Shaping a nanobody against a putative Frankia transcriptional regulator

How does one small protein grip a surface where greasy leucines sit among arginines and glutamines? Hydrocarbon needs a close fit, while a polar group that gives up water needs a new hydrogen-bond partner. This is the problem posed by our target, a putative transcriptional regulator from Frankia, and our binder is a nanobody. Every structure and binding outcome here is a computed prediction, and none is an experimental measurement.

Target sequence: MSRKNAHHHGEAASESDADSAAGVQRVRERLRAIRQLRGLTQQQVADRCGLTRTAVTDLESGRRRDISLGQALIIASALDVDLGRLLDPEPLDIVLARVQ

Starting nanobody: QVQLQESGGGLVQAGGSLRLSCAASGISISGQAVAWYRQTPGKQRERIAIIITEDIIFYVDSVKGRFTISRDDAKNTMYLQMNSLIPEDTAVYYCNLNYLGPDLSEIFWGRGTQVTVSS

The two are predicted to dock like this:
Amino acid sequence: MSRKNAHHHGEAASESDADSAAGVQRVRERLRAIRQLRGLTQQQVADRCGLTRTAVTDLESGRRRDISLGQALIIASALDVDLGRLLDPEPLDIVLARVQ
Amino acid sequence: QVQLQESGGGLVQAGGSLRLSCAASGISISGQAVAWYRQTPGKQRERIAIIITEDIIFYVDSVKGRFTISRDDAKNTMYLQMNSLIPEDTAVYYCNLNYLGPDLSEIFWGRGTQVTVSS
């Protein structure tokens, strides 16, 4: 399946990885944008949720490939935002308007 | 050394206009969230305008339609055009940069510029 069909497209497994990466990147952008909207530094977020500053920095920058559900929940709480806002299918400007 | 320097403040008659500038040195504003705040004595500093990402802009209701935040990344400068000024706009105005780079995450503030609107 992957290499036979993927050879036509070249990359069925890469396509699935790219979709997952795009979704994680969207959540990452929302975390950063909401933090900026709240006027918070990465250290302030880390303090609120008991993570190191480096953990918040790595999550926002994409240094870590995935975001665990537990981390998303903790950071959403630190940003005073519902987890659903991180997953919301709406464009970023609409999401930001709703959480402000 | 990073510096944000506001200019363009001063005394203006009600109904008048001012344009504030904030030049950044030692750091690039490109791709970063930039904002204007203001503060009156005895009150907390209030964010009145912000640009998030390239083009998402929010204003507080009291300035919406009268004030315009903008940026010129080539000049490393952000602006606040203030029209239809009223005495309630009298405050110290501060520019703000929420910087995120590969090795640094930090909020920078300007020193502030006084705007006084007389009736």

Numbering is sequential along each chain, with no antibody scheme applied. At the start, the binder's CDR2 loop lies against target helix residues including L37 and L96, while CDR3 reaches target R32, T41 and Q42. Each round mutates the best design so far and is compared with it, and only improvements are kept.

Round 1. What do F58→L in CDR2 and I107→G in CDR3 do to the interaction with the target? Result: They are predicted to tighten it greatly, and both are carried forward. The smaller leucine keeps phenylalanine's contacts with target L96, A97 and Q100 but gives up L37, which binder I50 now covers. Binder I52 shifts from target L37 and L96 toward Q36, and the backbone of binder T53 gains a hydrogen bond to that glutamine. Glycine only grazes target T41, where isoleucine packs. CDR2 may be settling into a better fit, but neither mutation can be credited alone.

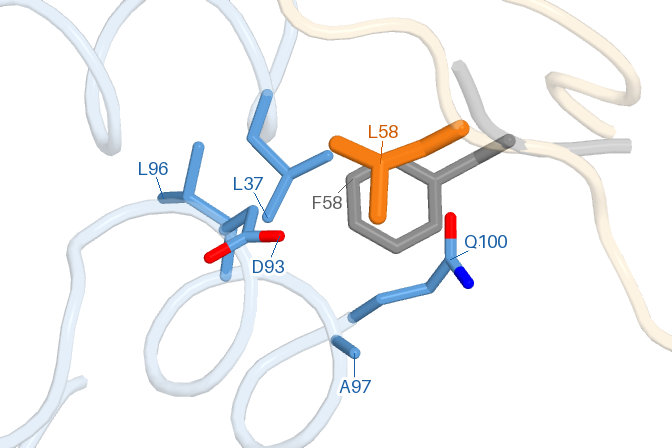
F58→L beside target L37, L96, A97 and Q100, with the old side chain gray, the new one orange and target residues blue. Each close-up shows one of several predicted models, with close polar atoms joined by dashes; some don't hold up in repeat predictions, and the text doesn't count them.

Round 2. What verdict would you give N98→D with S105→N, both in CDR3? Result: Unfavourable; predicted binding falls sharply. Binder N98 hydrogen-bonds to target R35 and the L40 backbone, while S105 bonds through its backbone to target T41 and rests against Q43. The variant has no reliable pose, so we cannot tell which of these contacts suffers, or from which mutation.

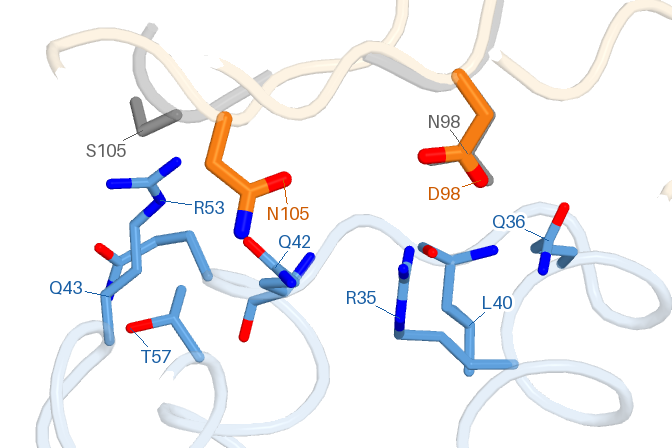
N98→D and S105→N, overlaid on the earlier pose, near target R35, L40, Q42 and Q43.

Round 3. Is N98→L likely to make the binder stickier? Result: No, it is predicted to be far less sticky, and the model cannot place it with confidence. Leucine is close to asparagine in size, but its side chain cannot hydrogen-bond to target R35 or the L40 backbone. With CDR3 as it now stands, those bonds may be needed to hold the loop in place.

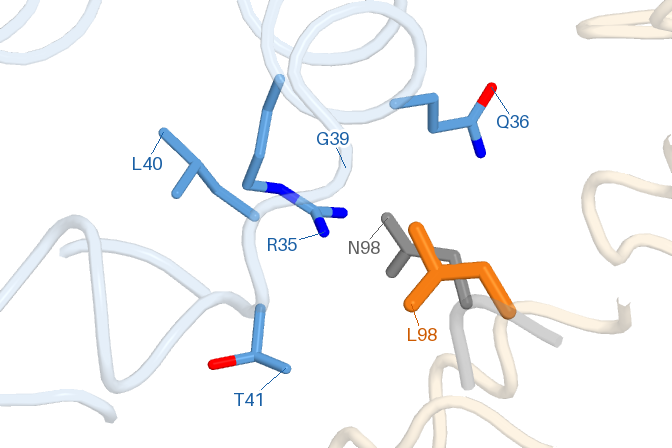
N98→L near target R35, Q36, L40 and T41.

Round 4. Does I52→Y in CDR2, together with G107→K, gain or lose affinity? Result: It is expected to lose a great deal. Binder I52 fits against A33 and Q36 on a target helix, and G107 has only a glancing contact with target T41. A ring might crowd the first spot and a long charged chain might disturb the second, but no dependable pose emerges to test either idea.

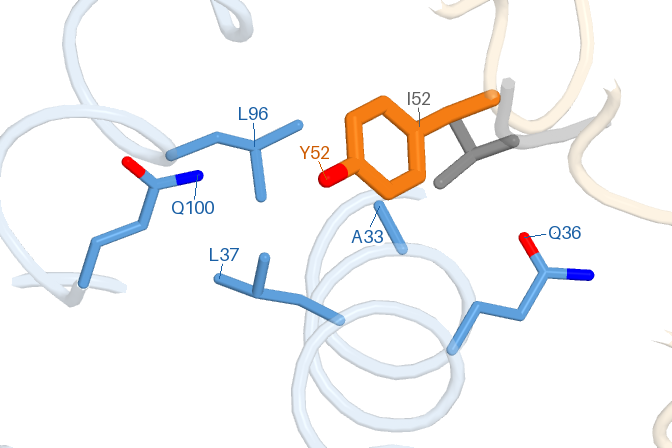
I52→Y near target A33, Q36, L37 and L96.

Round 5. What do P102→L and S105→D in CDR3 do to the interaction? Result: They loosen it severely in the prediction, leaving the binder's position uncertain. Before mutation, the backbones of binder P102 and S105 hydrogen-bond to target R53 and T41, respectively. Removing a proline frees the loop while aspartate adds a charge, and this round alone cannot separate the two effects.

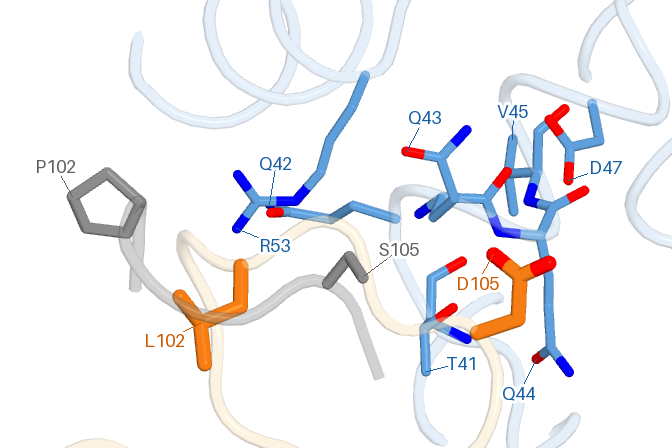
P102→L and S105→D, overlaid on the earlier pose, near target T41, Q42, Q43 and R53.

Round 6. How would you judge P102→D by itself? Result: Unfavourable; computed binding drops steeply, and no convincing pose is found. An acid near target R53 sounds attractive, yet binder P102 meets that arginine through its backbone. The proline ring restricts backbone rotation, so its likelier job is to shape CDR3, which aspartate cannot do in the same way.

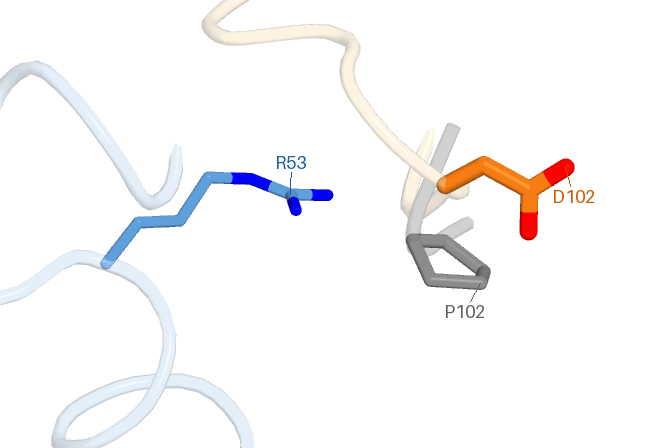
P102→D, overlaid on the earlier pose, near target R53.

Round 7. Are T53→R in CDR2 and N98→K likely to make the binder stickier? Result: No, they are predicted to make it much less sticky. Binder T53 hydrogen-bonds to target R32 and Q36, and N98 to target R35. Each mutation therefore brings a long, positive side chain toward an arginine. Repulsion is plausible, though it remains an inference without a trustworthy pose.

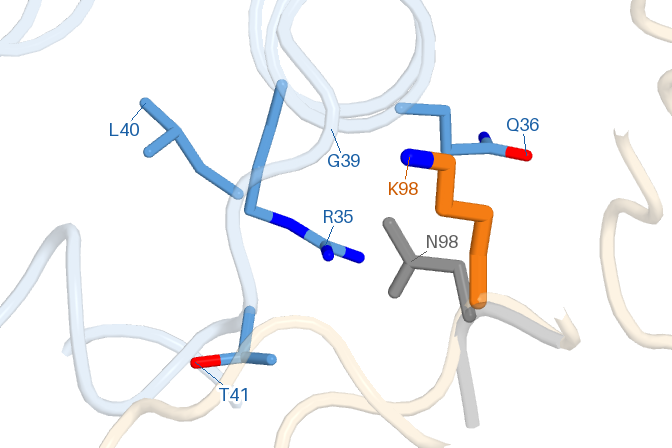
N98→K, overlaid on the earlier pose, near target R35, Q36 and L40.

Round 8. Would you expect N98→F with P102→Q to gain or lose affinity? Result: It is likely to lose heavily, and the modelled arrangement is unreliable. Phenylalanine cannot make binder N98's side-chain hydrogen bonds near target R35 and L40, and glutamine lacks the rigidity of proline beside target R53. Both positions have already proved sensitive alone, so either could be responsible.

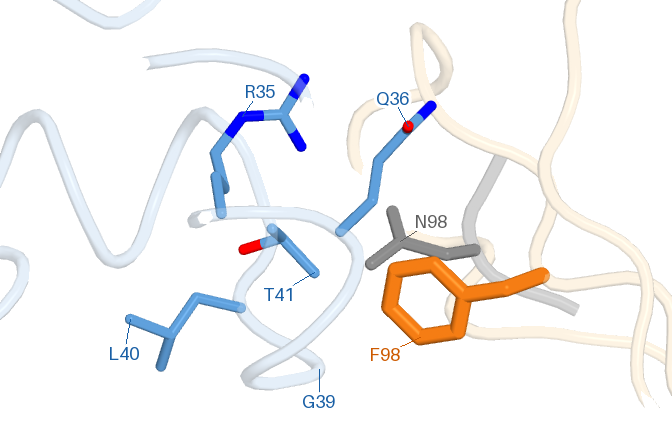
N98→F near target R35, Q36, L40 and T41.

Round 9. What do L58→T and Y59→V in CDR2 do to the interaction? Result: The model has them loosening it greatly, with no settled pose. Binder L58 lies against target L96, A97 and Q100, and the Y59 backbone hydrogen-bonds to that same glutamine. Threonine is shorter and more polar than leucine, so it may cover this largely greasy patch poorly. Valine's share of the loss is unknown.

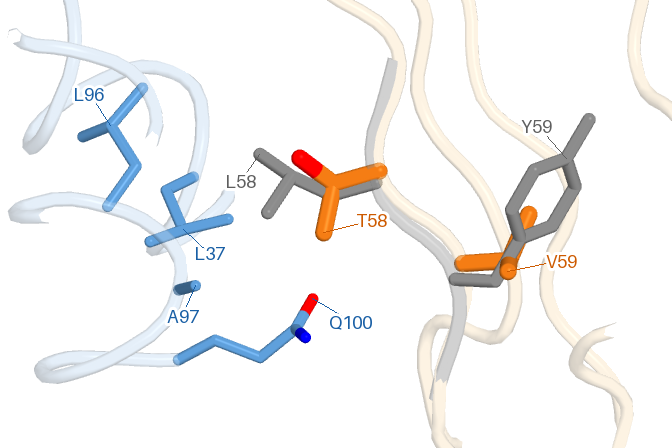
L58→T and Y59→V, overlaid on the earlier pose, near target L37, L96, A97 and Q100.

Round 10. What is your verdict on I52→S? Result: Unfavourable; predicted binding goes far down, and the binder cannot be placed reliably. Isoleucine presses a branched hydrocarbon against target A33 and Q36. Serine is small and prefers water, so it probably leaves that stretch of helix uncovered.

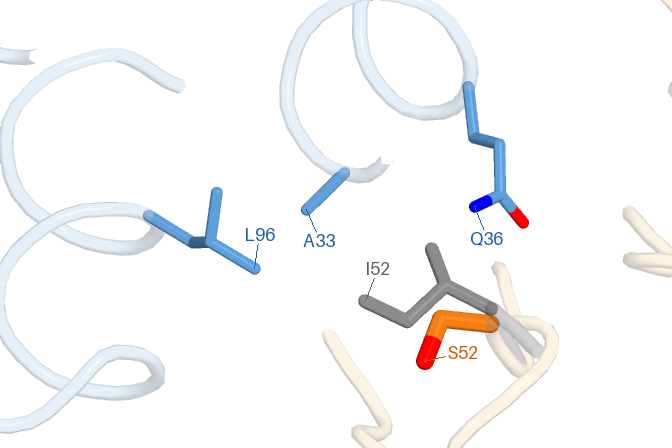
I52→S, overlaid on the earlier pose, near target A33, Q36 and L96.

Round 11. Is T53→I likely to make the binder stickier? Result: No, much less sticky by prediction, with an uncertain pose. Isoleucine keeps threonine's branching but trades its hydroxyl for more hydrocarbon. Since binder T53 hydrogen-bonds to target R32 and Q36, this position appears to need a compact polar side chain.

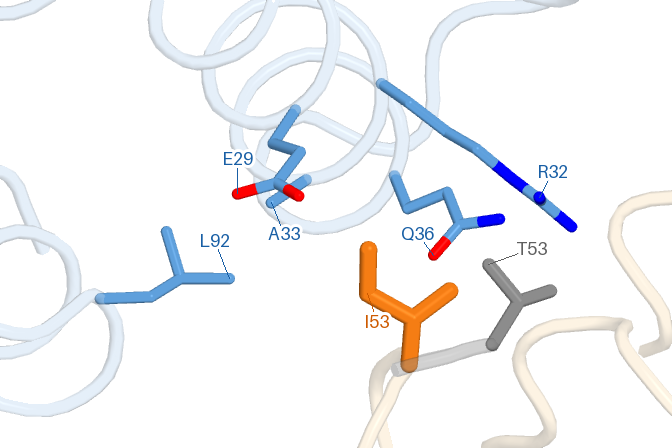
T53→I near target R32, A33 and Q36.

Round 12. Does S105→D alone gain or lose affinity? Result: It is predicted to gain, and it joins the best design so far. Serine offers a backbone bond to target T41 and a contact with Q43. Aspartate instead hydrogen-bonds to the backbones of target Q42 and Q43 and nestles against T41, Q42 and R53. A carboxylate suits exposed backbone NH groups, which probably explains the gain. It comes despite the loss of the bonds from binder N98 to target R35 and from binder P102 to target R53. The loss in round 5 now points to P102→L, at least in that pairing.

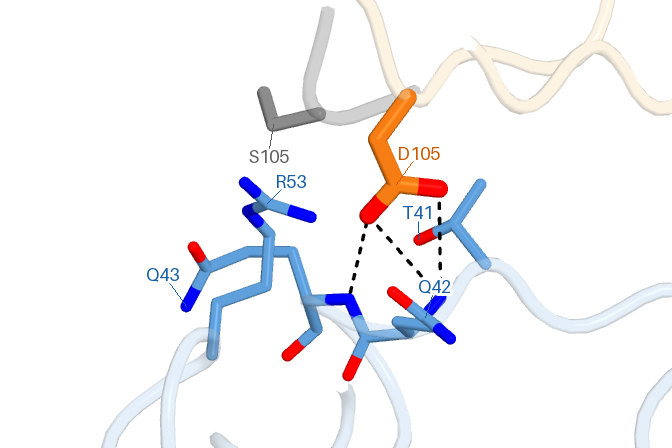
S105→D beside target T41, Q42, Q43 and R53.

Round 13. What do N98→L and G107→I now do to the interaction? Result: They tighten it in the prediction, and both are kept. Binder position 98 exchanges its remaining hydrogen bond, to the target L40 backbone, for packing against Q36, L40 and T41. The restored I107 also sits against target T41, while framework R47 stops packing against target L37. Why does the leucine of round 3 fare differently here? Perhaps D105 now anchors the loop, or I107 supports the leucine; the two mutations are not tested separately in this setting.

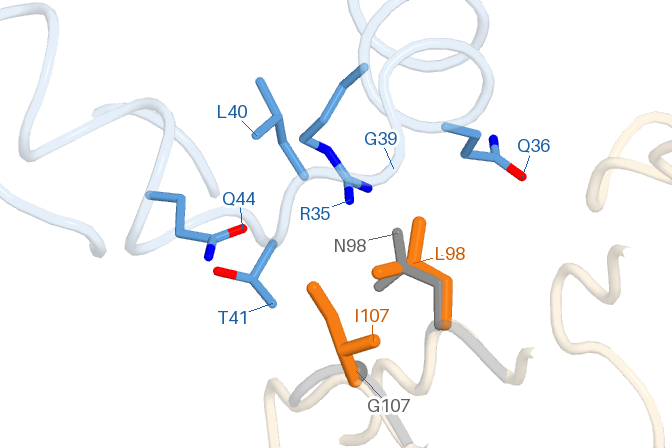
N98→L and G107→I near target Q36, L40 and T41.

Round 14. What verdict would you give I52→Q with T53→L? Result: Unfavourable; modelled binding falls a long way. Glutamine keeps isoleucine's contacts and adds a hydrogen bond to the target A33 backbone, and binder D105 gains a salt bridge to target R35. However, L53 loses threonine's hydrogen bonds to target Q36, binder A33 leaves Q36, and binder E54 loses both its bond to Q36 and its salt bridge to target R32. The new bonds apparently cannot replace this network.

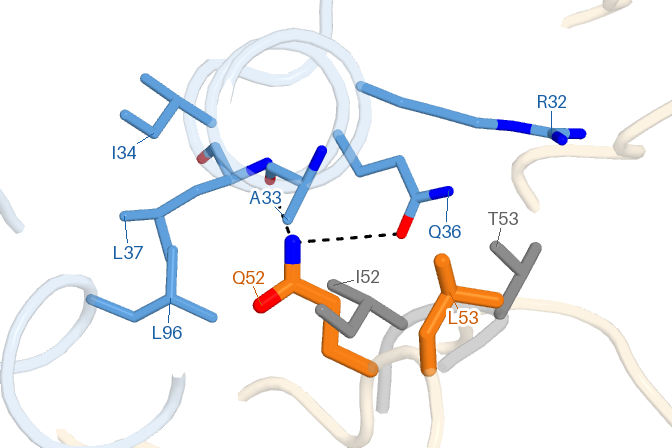
I52→Q and T53→L near target R32, A33 and Q36.

Round 15. Is L58→P likely to make the binder stickier? Result: No, it is expected to be far less sticky. Proline touches target L37 and L96 but gives up leucine's contacts with A97 and Q100. Binder T53 also loses all its contacts with target Q36, even as I50 reaches it. The constrained backbone probably distorts CDR2, so being nonpolar is not enough here.

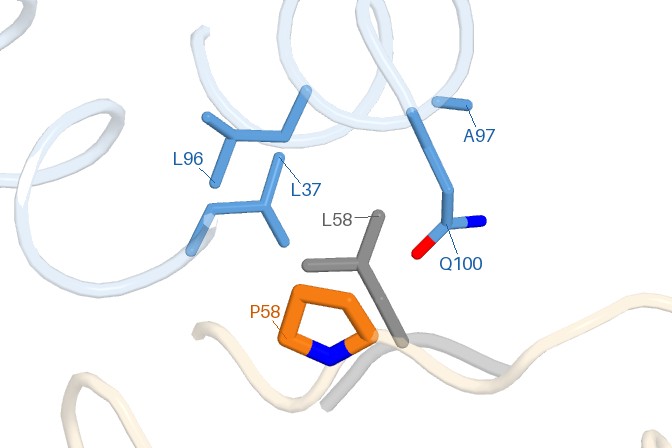
L58→P near target L37, L96, A97 and Q100.

Round 16. Will L58→R with Y59→W gain or lose affinity? Result: A large loss is predicted. Arginine reaches the target D93 backbone and touches L37 and Q100, but abandons L96 and A97. Tryptophan makes no lasting contact, and position 59's backbone bond to target Q100 disappears. Binder R47 and T53 lose hydrogen bonds to target Q100 and Q36, respectively, and binder I50 leaves target L37. The pair seems to unseat CDR2.

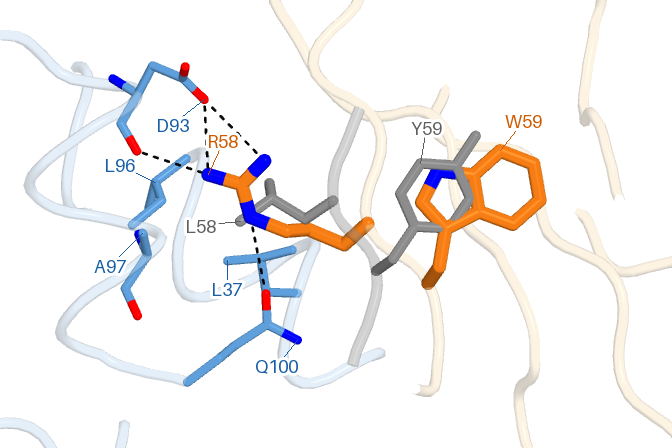
L58→R and Y59→W near target L37, D93, L96 and Q100.

Round 17. What do I52→A and I107→D do to the interaction? Result: They are computed to loosen it drastically, and no credible pose remains. Alanine offers less surface to target A33 and Q36, while aspartate puts a charge where isoleucine packs against target T41. The first echoes round 10, though either may contribute.

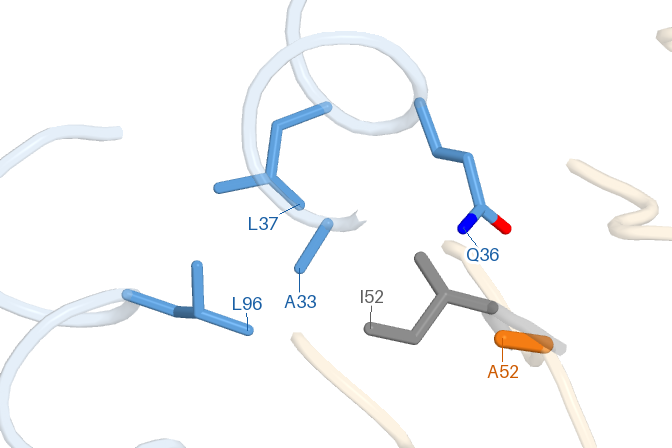
I52→A, overlaid on the earlier pose, near target A33, Q36, L37 and L96.

Round 18. How would you judge Y59→P? Result: Unfavourable; predicted binding goes down. The backbone bond to target Q100 survives, so that bond does not explain the decline. Binder L58 loses its contact with target Q100, and binder E54 loses its bonds to target R32 and Q36, although R47 regains packing against target L37. Proline may be shifting its neighbours.

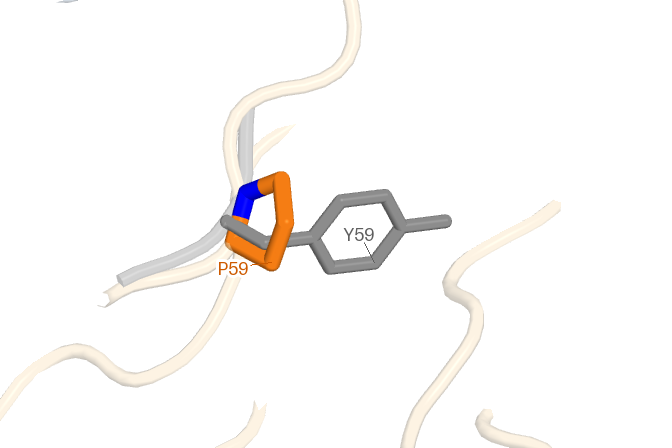
Y59→P, with no target residue close enough to be drawn.

Round 19. Are I56→Y in CDR2 and E106→N in CDR3 likely to make the binder stickier? Result: No, predicted binding is much weaker, and the pose is unresolved. Binder I56 fits against target L92, D93 and L96, whereas E106 only brushes target T41. Crowding by tyrosine is a reasonable guess, but the lost charge could matter too.

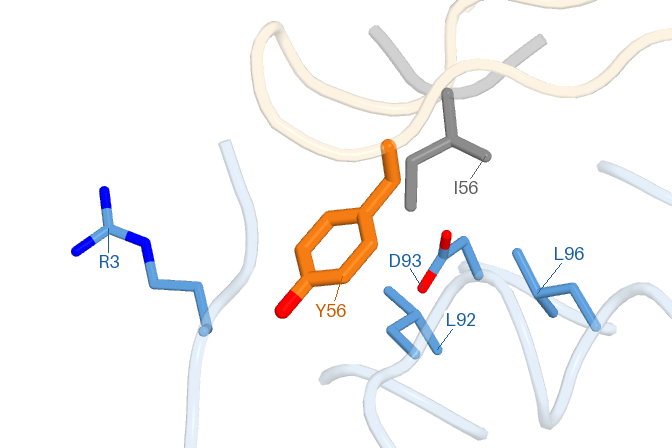
I56→Y near target L92, D93 and L96.

The best design overall comes from round 13. It differs from the start by F58→L, N98→L and S105→D, with position 107 back at isoleucine. It is predicted to bind far better than the starting nanobody, through a confidently modelled interface.

Final nanobody: QVQLQESGGGLVQAGGSLRLSCAASGISISGQAVAWYRQTPGKQRERIAIIITEDIILYVDSVKGRFTISRDDAKNTMYLQMNSLIPEDTAVYYCNLLYLGPDLDEIFWGRGTQVTVSS

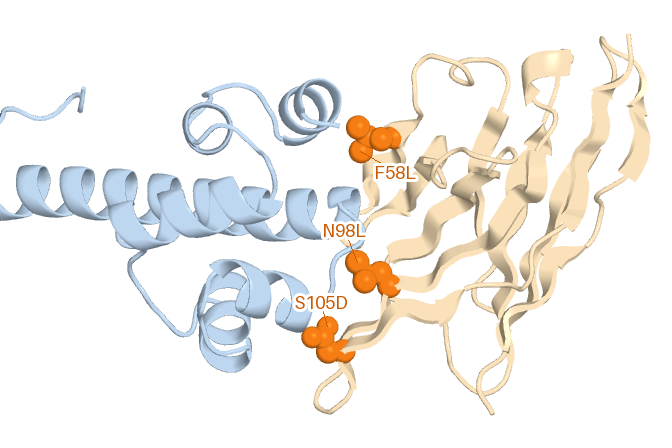
The final complex, with the target pale blue, the binder pale orange and the side chains that differ from the start as orange spheres.

So what does this target want from a binder? The predictions favor aliphatic side chains along CDR2: I50 on target L37, I52 on A33 and Q36, I56 on L92 and L96, and L58 on L96 and A97. Beside them they favor polar partners, with binder T53 and E54 bonding to target Q36, E54 pairing with target R32, and framework R47 and the Y59 backbone holding target Q100. In CDR3 they favor aspartate at 105 against the backbone of target Q42 and Q43, and proline at 102, probably for loop shape. Leucine at 98, against target Q36, L40 and T41, is favored only in the company of D105 and I107.

The predictions argue against shrinking binder I52 to a polar stub, making T53 greasy, replacing P102 or putting proline at 58 or 59. Positive charges near the target's arginines and larger rings at 52 or 56 also look unpromising, though those are tested only alongside other mutations.